# Designing an antibody Fv against Marinospirillum ferredoxin

The target is ferredoxin from Marinospirillum: MALLWVGATKLSAAATQPLLDSLQAGGLAWRESCRNGVCGVCACQLIRGQIDYRGRQPHALDAKERKQGKILPCIAYPASEQLEISSPAHPLNSLPLSSL

The starting Fv, with its heavy chain (HC) and light chain (LC) each numbered sequentially: VH: DVQLQESGPSLVKPSQTLSLTCSVTGDSISDGGWSWIRKFPGNRLEYMGFVDSGGYTEYNPSLKSRISITRDTSKNQYYLDLNSVTTEDTATYYCANIRGFYWGQGTLVTVSA VL: DIVLTQSPATLSVTPGNSVSLSCRASQSVYINLHWYQQKSHESPRLLIKYASESASGIPSRFSGSGSGTDFTLSINSVETEDFGMYFCQQVLQLPFTFGGGTKLEIK

In silico complex, binder last:
Amino acid sequence: MALLWVGATKLSAAATQPLLDSLQAGGLAWRESCRNGVCGVCACQLIRGQIDYRGRQPHALDAKERKQGKILPCIAYPASEQLEISSPAHPLNSLPLSSL
Amino acid sequence: DVQLQESGPSLVKPSQTLSLTCSVTGDSISDGGWSWIRKFPGNRLEYMGFVDSGGYTEYNPSLKSRISITRDTSKNQYYLDLNSVTTEDTATYYCANIRGFYWGQGTLVTVSA
Amino acid sequence: DIVLTQSPATLSVTPGNSVSLSCRASQSVYINLHWYQQKSHESPRLLIKYASESASGIPSRFSGSGSGTDFTLSINSVETEDFGMYFCQQVLQLPFTFGGGTKLEIK
Repeated sequence: MALLWVGATKLSAAATQPLLDSLQAGGLAWRESCRNGVCGVCACQLIRGQIDYRGRQPHALDAKERKQGKILPCIAYPASEQLEISSPAHPLNSLPLSSL
Repeated sequence: DVQLQESGPSLVKPSQTLSLTCSVTGDSISDGGWSWIRKFPGNRLEYMGFVDSGGYTEYNPSLKSRISITRDTSKNQYYLDLNSVTTEDTATYYCANIRGFYWGQGTLVTVSA
Repeated sequence: DIVLTQSPATLSVTPGNSVSLSCRASQSVYINLHWYQQKSHESPRLLIKYASESASGIPSRFSGSGSGTDFTLSINSVETEDFGMYFCQQVLQLPFTFGGGTKLEIK
């Protein structure tokens, strides 16, 4: 069970499910669509801690975005005891087409 | 000892941009998250938004079209810009760390024609 | 927006007695609720974070309880320095709304 921080918000994140499931179970209204890593709607930044995609492919993220810490909570699992992520990367009405 | 201090104008005309600075001493602003909160006449508190430890911002949806929170880690300062103010933006403005443990003294900003 | 309703609006108490202040959320905020004290002409002071965790330097007579929608701040043996306003704040979703406050005053 990992501690998951989103700004001022403190949540629990079980290692048995993606971060998105824990965010929603914790009451956060998180953006999502595909839930399989291809659209990028759920995207945010990993500020601290580690994630593991466990064989799933983050197709919506290019190599530069991944290196800069962008993650997909819909397929990312906790891989450290504490994680900090940004709030949703952008509003739905301003989502760049390239992140879909 | 972490200390926060707001600075900026006490009087702003309607339609102008309200710009405030929060100066932080005793900690690096890159190591935490930082907020702006305001208190209206009549003791109503409103959370305006934050910049997190990674430099990403989130805003109160009611302000989203007019607000910008930025930071300068080399000066250890972060900023509030609120565009197109009206008299309804008259309030005491506070800077605070995102978890609410450290607060500035507050600065009264009056918006008056 | 998540509405926080504080009751009572005013609470009159003789020093030495114990009190409880209520904060109710319009939907679950889980444990993501803070309690602040604010005296006249001062900034808010964090008392309790995440429903029940005492903030650093806060006297043990202050305690918090609850989760979900119903939260309580308890002050055991109120001291004269405790009089002032008390606010709850939810930190689950923006806007991180505050309650309307409870004024604690001398009886």

All structures and binding effects here are computed rather than measured, and they could be wrong.

## The contacts around target Thr9 and Gly27

The first variant changes HC serine 30 to threonine, LC tyrosine 30 to glycine and LC leucine 94 to methionine. Of the old residues, only LC Tyr30 has steady target contacts, lying against Gly26 and Gly27. I'd call this set a predicted winner for binding, and it becomes the parent sequence. HC Thr30 makes a backbone hydrogen bond to target Arg48, neither new LC residue holds a contact, and HC Glu58 stops packing against target Ser87. The tyrosine seems dispensable, but no single mutation can take the credit.

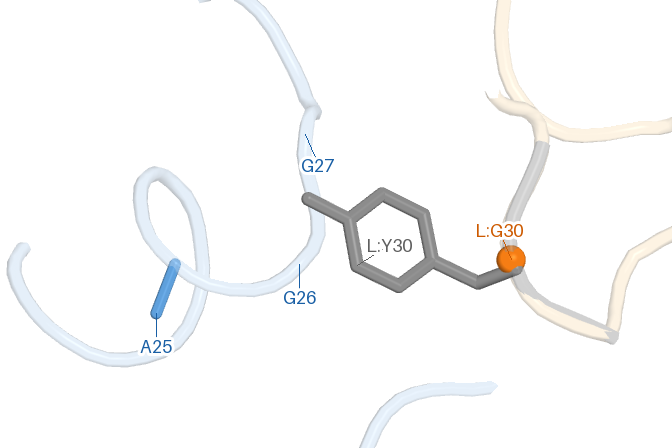
LC tyrosine 30 to glycine beside target Gly26 and Gly27, with the old side chain gray, the new one orange and target residues blue. Only one of the repeated predictions is pictured each time, with dashes for its possible hydrogen bonds; the text follows the consensus of the predictions, so the two can differ.

Next come HC glutamate 58 to tyrosine, LC valine 91 to threonine and LC glutamine 93 to tyrosine. On the target, the glutamate hydrogen-bonds to Ser87, the valine rests on Ala8 with its backbone bonded to Thr9, and the glutamine grazes Gly27 and Ala29. The computed verdict is destabilizing for binding. LC Thr91 adds a hydrogen bond to the Ala8 backbone and LC Tyr93 meets Gly27, but HC Tyr58 gives up the Ser87 bond and HC Ile98 leaves Ala8. Those losses may outweigh the gains.

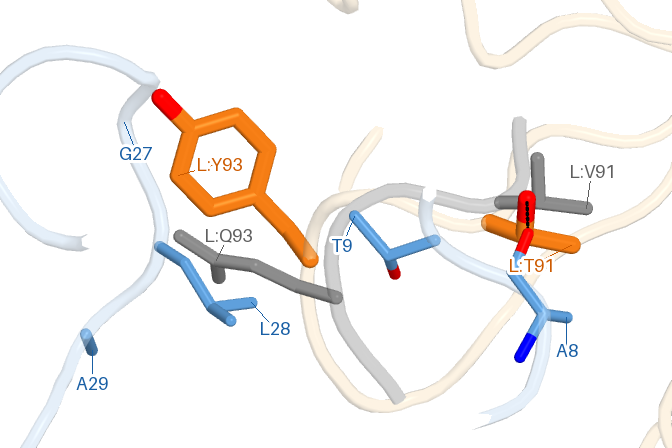
LC valine 91 to threonine and glutamine 93 to tyrosine, near target Ala8, Thr9 and Gly27.

In LC CDR3, leucine 92 goes to methionine. The leucine lies against target Gly27 and Leu28, and its backbone hydrogen-bonds to target Thr9. This mutation lowers the predicted affinity. Methionine touches all of those residues, but the backbone bond disappears, as does the contact between HC Ile98 and target Ala8. Perhaps the branched leucine positions the loop better than a longer, more flexible side chain can.

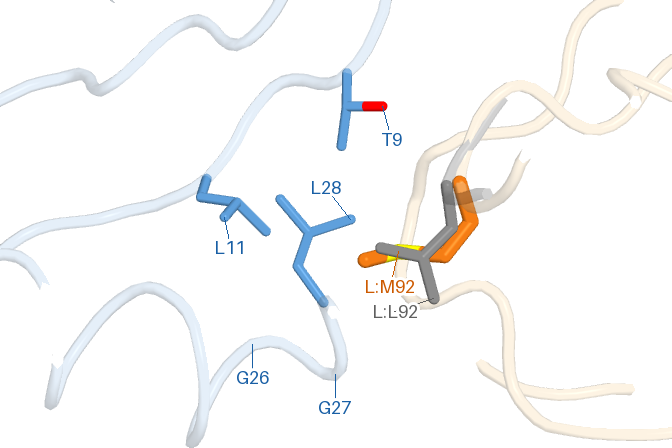
LC leucine 92 to methionine beside target Thr9, Gly27 and Leu28.

## The Ile47 and Glu84 patch and the loop at Ala8

In HC CDR2, serine 53 goes to phenylalanine, replacing a hydroxyl that hydrogen-bonds to target Glu84. With the ring in place, the modelled binder roughly matches the parent sequence, which stays. HC Phe53 leans on target Ile47 and Glu84, while HC Tyr56 loses its packing against target Gln45. The new surface contact probably just offsets what is given up.

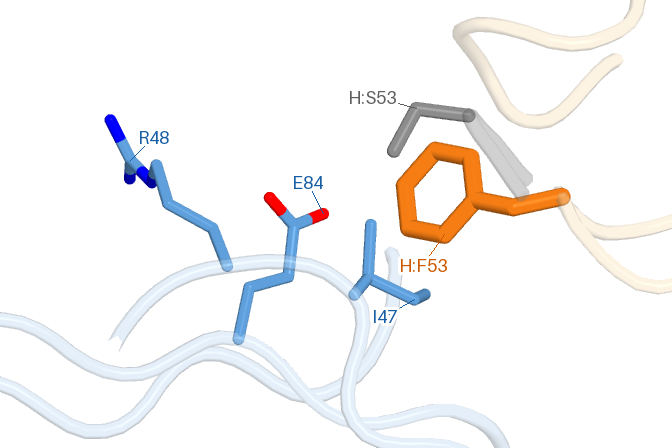
HC serine 53 to phenylalanine among target Ile47, Arg48 and Glu84.

Over in HC CDR3, isoleucine 98 goes to threonine. The isoleucine covers target Gly7 and Ala8. The predicted effect on binding is negative. Threonine still reaches Ala8 but no longer Gly7. These small residues leave the target's loop exposed to close packing, and a shorter, more polar side chain presumably covers it less well.

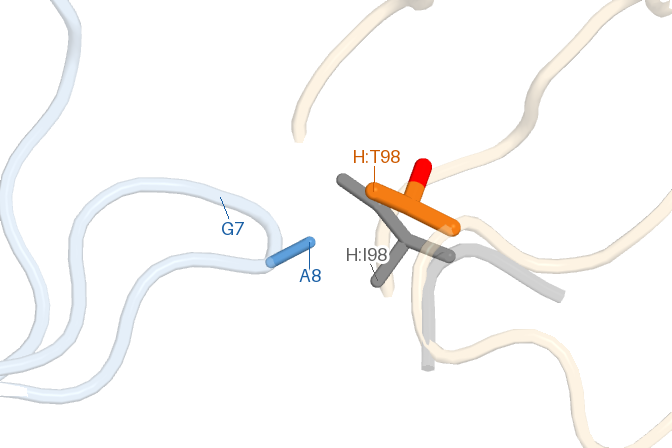
HC isoleucine 98 to threonine next to target Gly7 and Ala8.

Another variant takes HC serine 53 to arginine, again replacing the hydrogen-bond partner of target Glu84. I'd call it about neutral for predicted binding, and it is not kept. The arginine forms a salt bridge with Glu84 and lies against target Ile47, but it also sits close to target Arg48, and HC Ile98 loses Ala8. Repulsion between the arginines may cancel the benefit of the bridge.

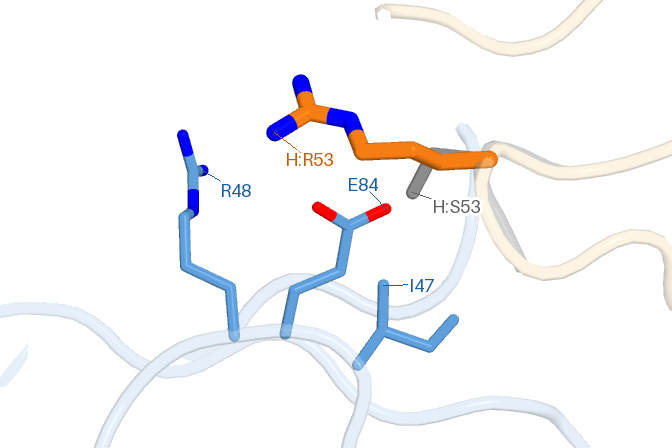
HC serine 53 to arginine among target Ile47, Arg48 and Glu84.

In LC CDR1, asparagine 32 goes to tyrosine. The asparagine sits against target Thr9 and hydrogen-bonds to the backbone of target Lys10. The prediction here is strongly destabilizing for binding. The variant has no reliable pose, so I can't read new contacts from it. My guess is that a short amide fits against this strand where a large ring cannot.

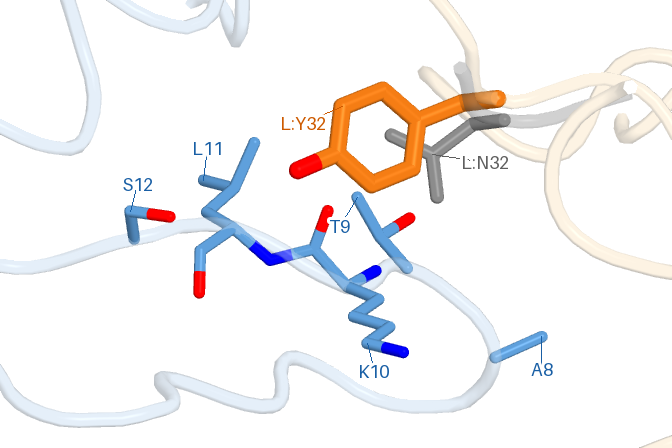
LC asparagine 32 to tyrosine, overlaid on the parent pose near target Thr9 and Lys10.

Now HC serine 53 goes to alanine, removing the hydroxyl that bonds to target Glu84. The change raises the predicted affinity, and this variant becomes the parent sequence. The methyl group settles against target Ile47. Phenylalanine and arginine reach Ile47 too, but each costs a contact elsewhere, so alanine may succeed by offering nonpolar contact without crowding. The Glu84 bond appears unnecessary.

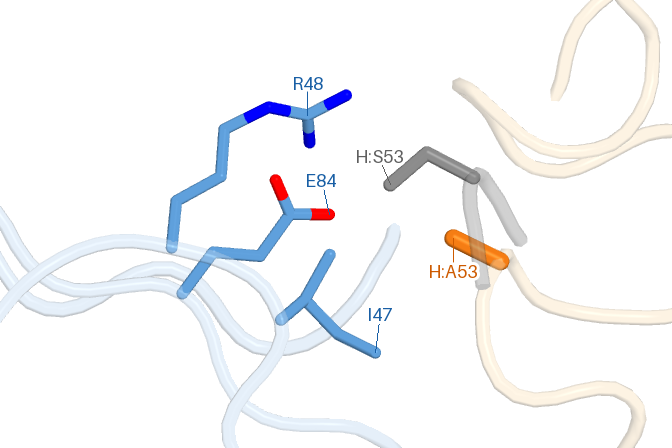
HC serine 53 to alanine among target Ile47, Arg48 and Glu84.

## LC position 96 and the surrounding loops

At the end of LC CDR3, phenylalanine 96 goes to tyrosine. The existing ring rests on target Ala8. With tyrosine in place, the binder is predicted to outbind the parent sequence, and the mutation is carried forward. The ring stays on Ala8 and the residue now hydrogen-bonds to its backbone, plausibly anchoring the loop through the added hydroxyl. The pose also shifts. HC Phe50 meets target Gly7, HC Asp52 moves from target Ser86 and Ser87 to Ile47, and the LC Leu92 backbone bonds to target Thr9, while HC Arg99 loses a bond to the Gly7 backbone.

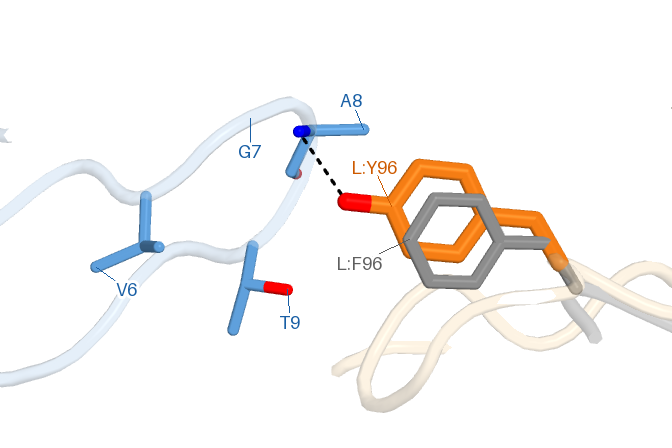
LC phenylalanine 96 to tyrosine beside target Gly7, Ala8 and Thr9.

The next variant combines HC alanine 53 to tyrosine, LC glutamate 53 to tryptophan and LC tyrosine 96 to threonine. On the target, the alanine now only brushes Ile47, Arg48 and Glu84, the glutamate forms a salt bridge with Lys10, and the tyrosine holds Ala8. The computed effect on binding is strongly negative. No dependable pose emerges. Losing the salt bridge and the Ala8 contact while adding bulky rings could explain it, but this variant can't separate the causes.

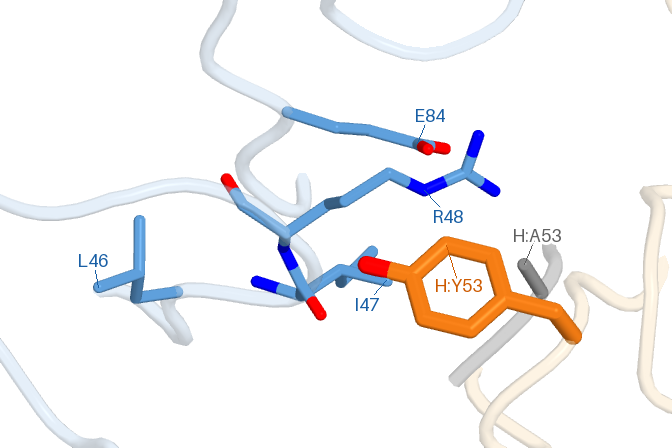
HC alanine 53 to tyrosine, superimposed on the parent pose near target Ile47, Arg48 and Glu84.

LC tyrosine 96 to threonine is then tested alone, replacing the residue that both covers target Ala8 and bonds to its backbone. I'd call it a heavy loser for predicted binding. Threonine makes no lasting target contact, and in the shifted pose HC Phe50 leaves target Gly7, although LC Gln93 gains a bond to the backbone of target Gly27. A hydroxyl on so short a side chain probably cannot reach Ala8. This mutation could account for much of the previous result.

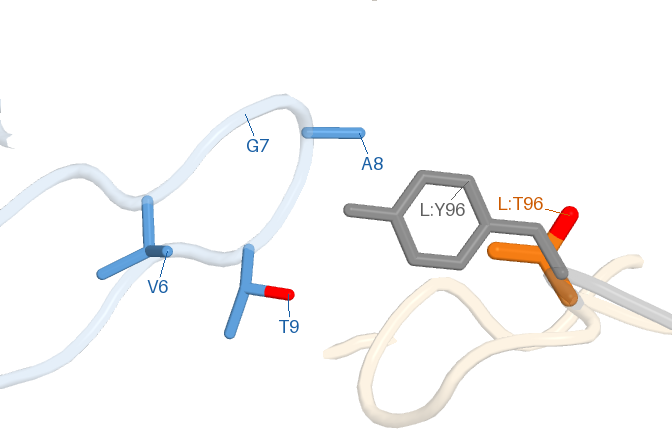
LC tyrosine 96 to threonine beside target Gly7, Ala8 and Thr9.

Another combination takes HC tyrosine 56 to glutamine, HC isoleucine 98 to tyrosine and LC tyrosine 96 to glutamine. HC Tyr56 hydrogen-bonds to target Gln45 and lies against it and Ser86, while the other two residues share target Ala8, the isoleucine also covering Gly7. The modelled verdict is severely destabilizing for binding. As the pose moves, HC Gln56 bonds to the backbone of target His90, HC Tyr98 and Arg99 engage target Glu84, and LC Gln96 hardly reaches Ala8. These new polar contacts seem a poor exchange for the original packing.

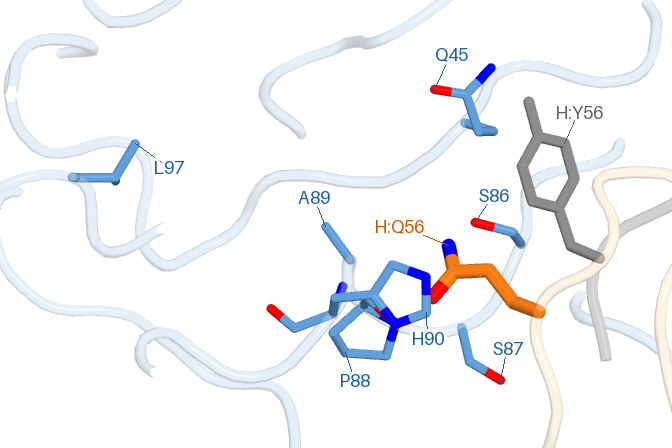
HC tyrosine 56 to glutamine near target Gln45, Ser86 and His90.

LC tyrosine 96 to arginine puts a long, charged side chain where the ring and hydroxyl meet target Ala8. Predicted affinity falls. The arginine only skims target Thr9, and the pose slides, taking HC Phe50 off Gly7 and HC Ile98 off Ala8. HC Asp52 returns to target Ser86 and Ser87. Length and hydrogen-bonding capacity apparently do not substitute for a ring against this small, uncharged patch.

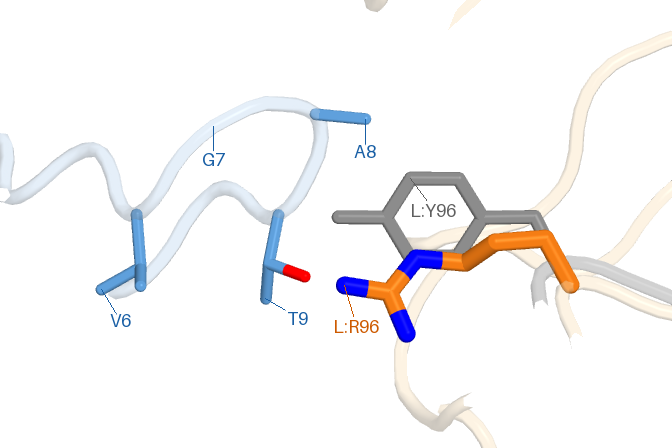
LC tyrosine 96 to arginine beside target Gly7, Ala8 and Thr9.

Next, HC aspartate 52 to glycine and LC isoleucine 31 to asparagine accompany LC tyrosine 96 to threonine. On the target, the aspartate rests against Ile47, the isoleucine grazes Lys10, and the tyrosine holds Ala8. With these in place, the binder is expected to fall far short of the parent sequence. Its placement on the target is uncertain. Since the threonine is already very costly alone, we learn little about the other mutations.

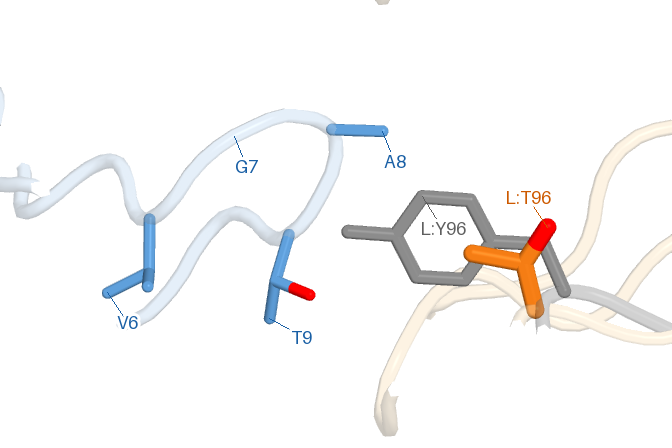
LC tyrosine 96 to threonine, as part of this combination, near target Gly7, Ala8 and Thr9.

## Aromatic and polar contacts along the target backbone

This variant changes HC threonine 57 to lysine, HC isoleucine 98 to tryptophan and LC tyrosine 50 to phenylalanine. The threonine has no regular contact, the isoleucine covers target Gly7 and Ala8, and the tyrosine lies against target Trp5 and Lys10 while bonding to the Ala8 backbone. The effect on predicted binding is negative. HC Lys57 stays out of contact, and both new rings keep the old packing, but LC Phe50 cannot make the hydrogen bond. The pose shifts, costing HC Phe50, Asp52 and Tyr56 some packing. Either the missing hydroxyl or the tryptophan's bulk could be responsible.

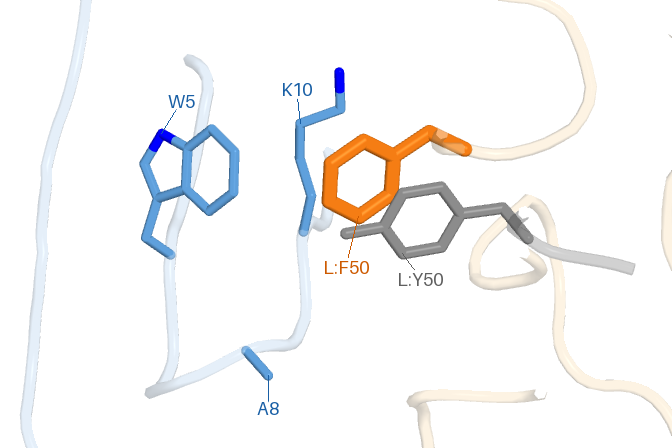
LC tyrosine 50 to phenylalanine among target Trp5, Ala8 and Lys10.

Then come HC glycine 54 to tyrosine, HC tyrosine 56 to phenylalanine and LC asparagine 32 to arginine. The glycine brushes target Ile47, the tyrosine contacts target Gln45 and Ser86, and the asparagine meets target Thr9 and the Lys10 backbone. I'd call the set a major loser for modelled binding. It yields no trustworthy pose. The earlier tyrosine at LC position 32 makes me suspect the bulky arginine, though the HC mutations may contribute.

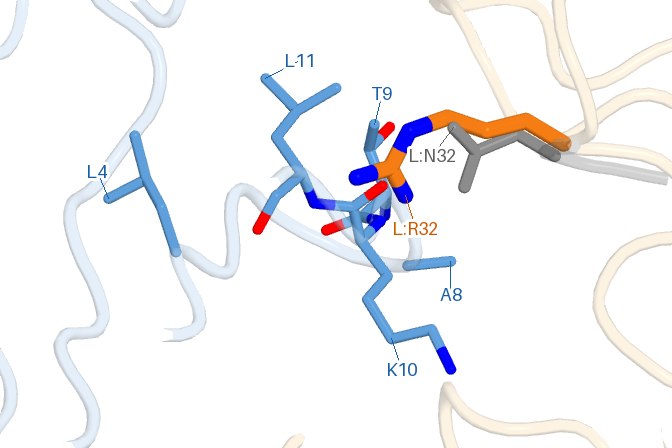
LC asparagine 32 to arginine, laid onto the parent pose near target Thr9 and Lys10.

LC tyrosine 96 to leucine offers a purely aliphatic replacement for the residue that covers and hydrogen-bonds to target Ala8. The computed verdict is strongly destabilizing for binding. Leucine scarcely reaches Ala8, which suggests that hydrophobicity is insufficient without the ring's reach and shape. The contacts don't clearly explain why arginine is less damaging here than leucine or threonine.

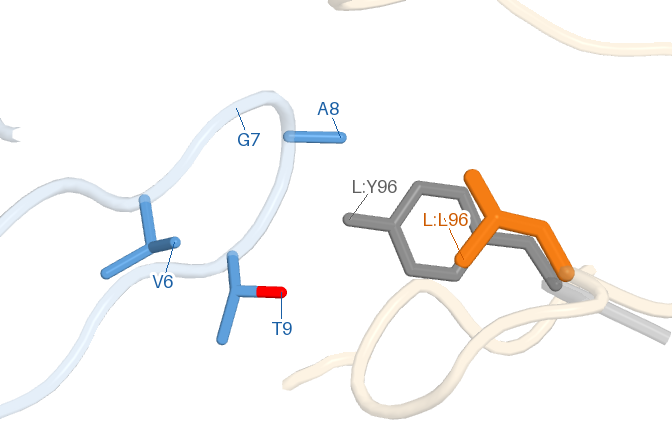
LC tyrosine 96 to leucine beside target Gly7, Ala8 and Thr9.

## The resulting complex

The best design carries HC Thr30 and Ala53 together with LC Gly30, Met94 and Tyr96. It is predicted to bind far better than the starting Fv, and its interface is modelled with confidence.

Its sequence is: VH: DVQLQESGPSLVKPSQTLSLTCSVTGDSITDGGWSWIRKFPGNRLEYMGFVDAGGYTEYNPSLKSRISITRDTSKNQYYLDLNSVTTEDTATYYCANIRGFYWGQGTLVTVSA VL: DIVLTQSPATLSVTPGNSVSLSCRASQSVGINLHWYQQKSHESPRLLIKYASESASGIPSRFSGSGSGTDFTLSINSVETEDFGMYFCQQVLQMPYTFGGGTKLEIK

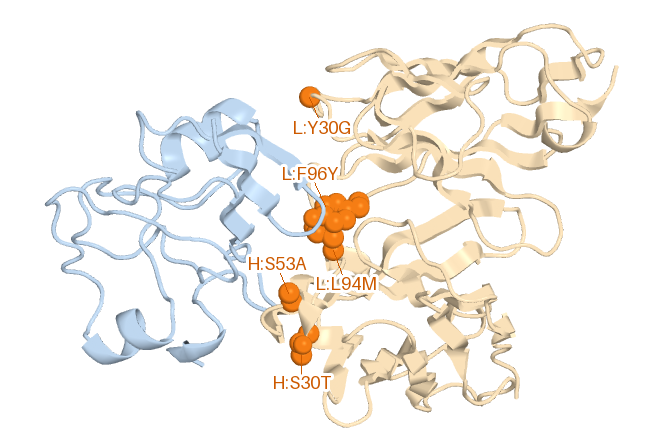
The whole final complex, with the target pale blue, the binder pale orange and side chains that differ from the start as orange spheres.

## What this target wants

The predictions favor a close fit to the target's Gly7 to Lys10 stretch, combining packing with hydrogen bonds, several of them to its backbone. Single mutations support tyrosine at LC 96, a compact amide at LC 32, leucine at LC 92 and isoleucine over threonine at HC 98. LC Tyr50, Val91 and Glu53 also grip this stretch, the last through a salt bridge to Lys10, though they are changed only in combinations.

On the HC side, the predictions favor a small nonpolar residue at position 53, near target Ile47. HC Tyr56 on target Gln45 and Ser86, and HC Glu58 on target Ser87, look worth keeping, again without isolated tests. The changes to avoid are nonaromatic residues at LC 96, bulk at LC 32, and giving up contacts around target Ala8 for new polar ones at the edge. Even a salt bridge from HC 53 to target Glu84 brings no predicted gain.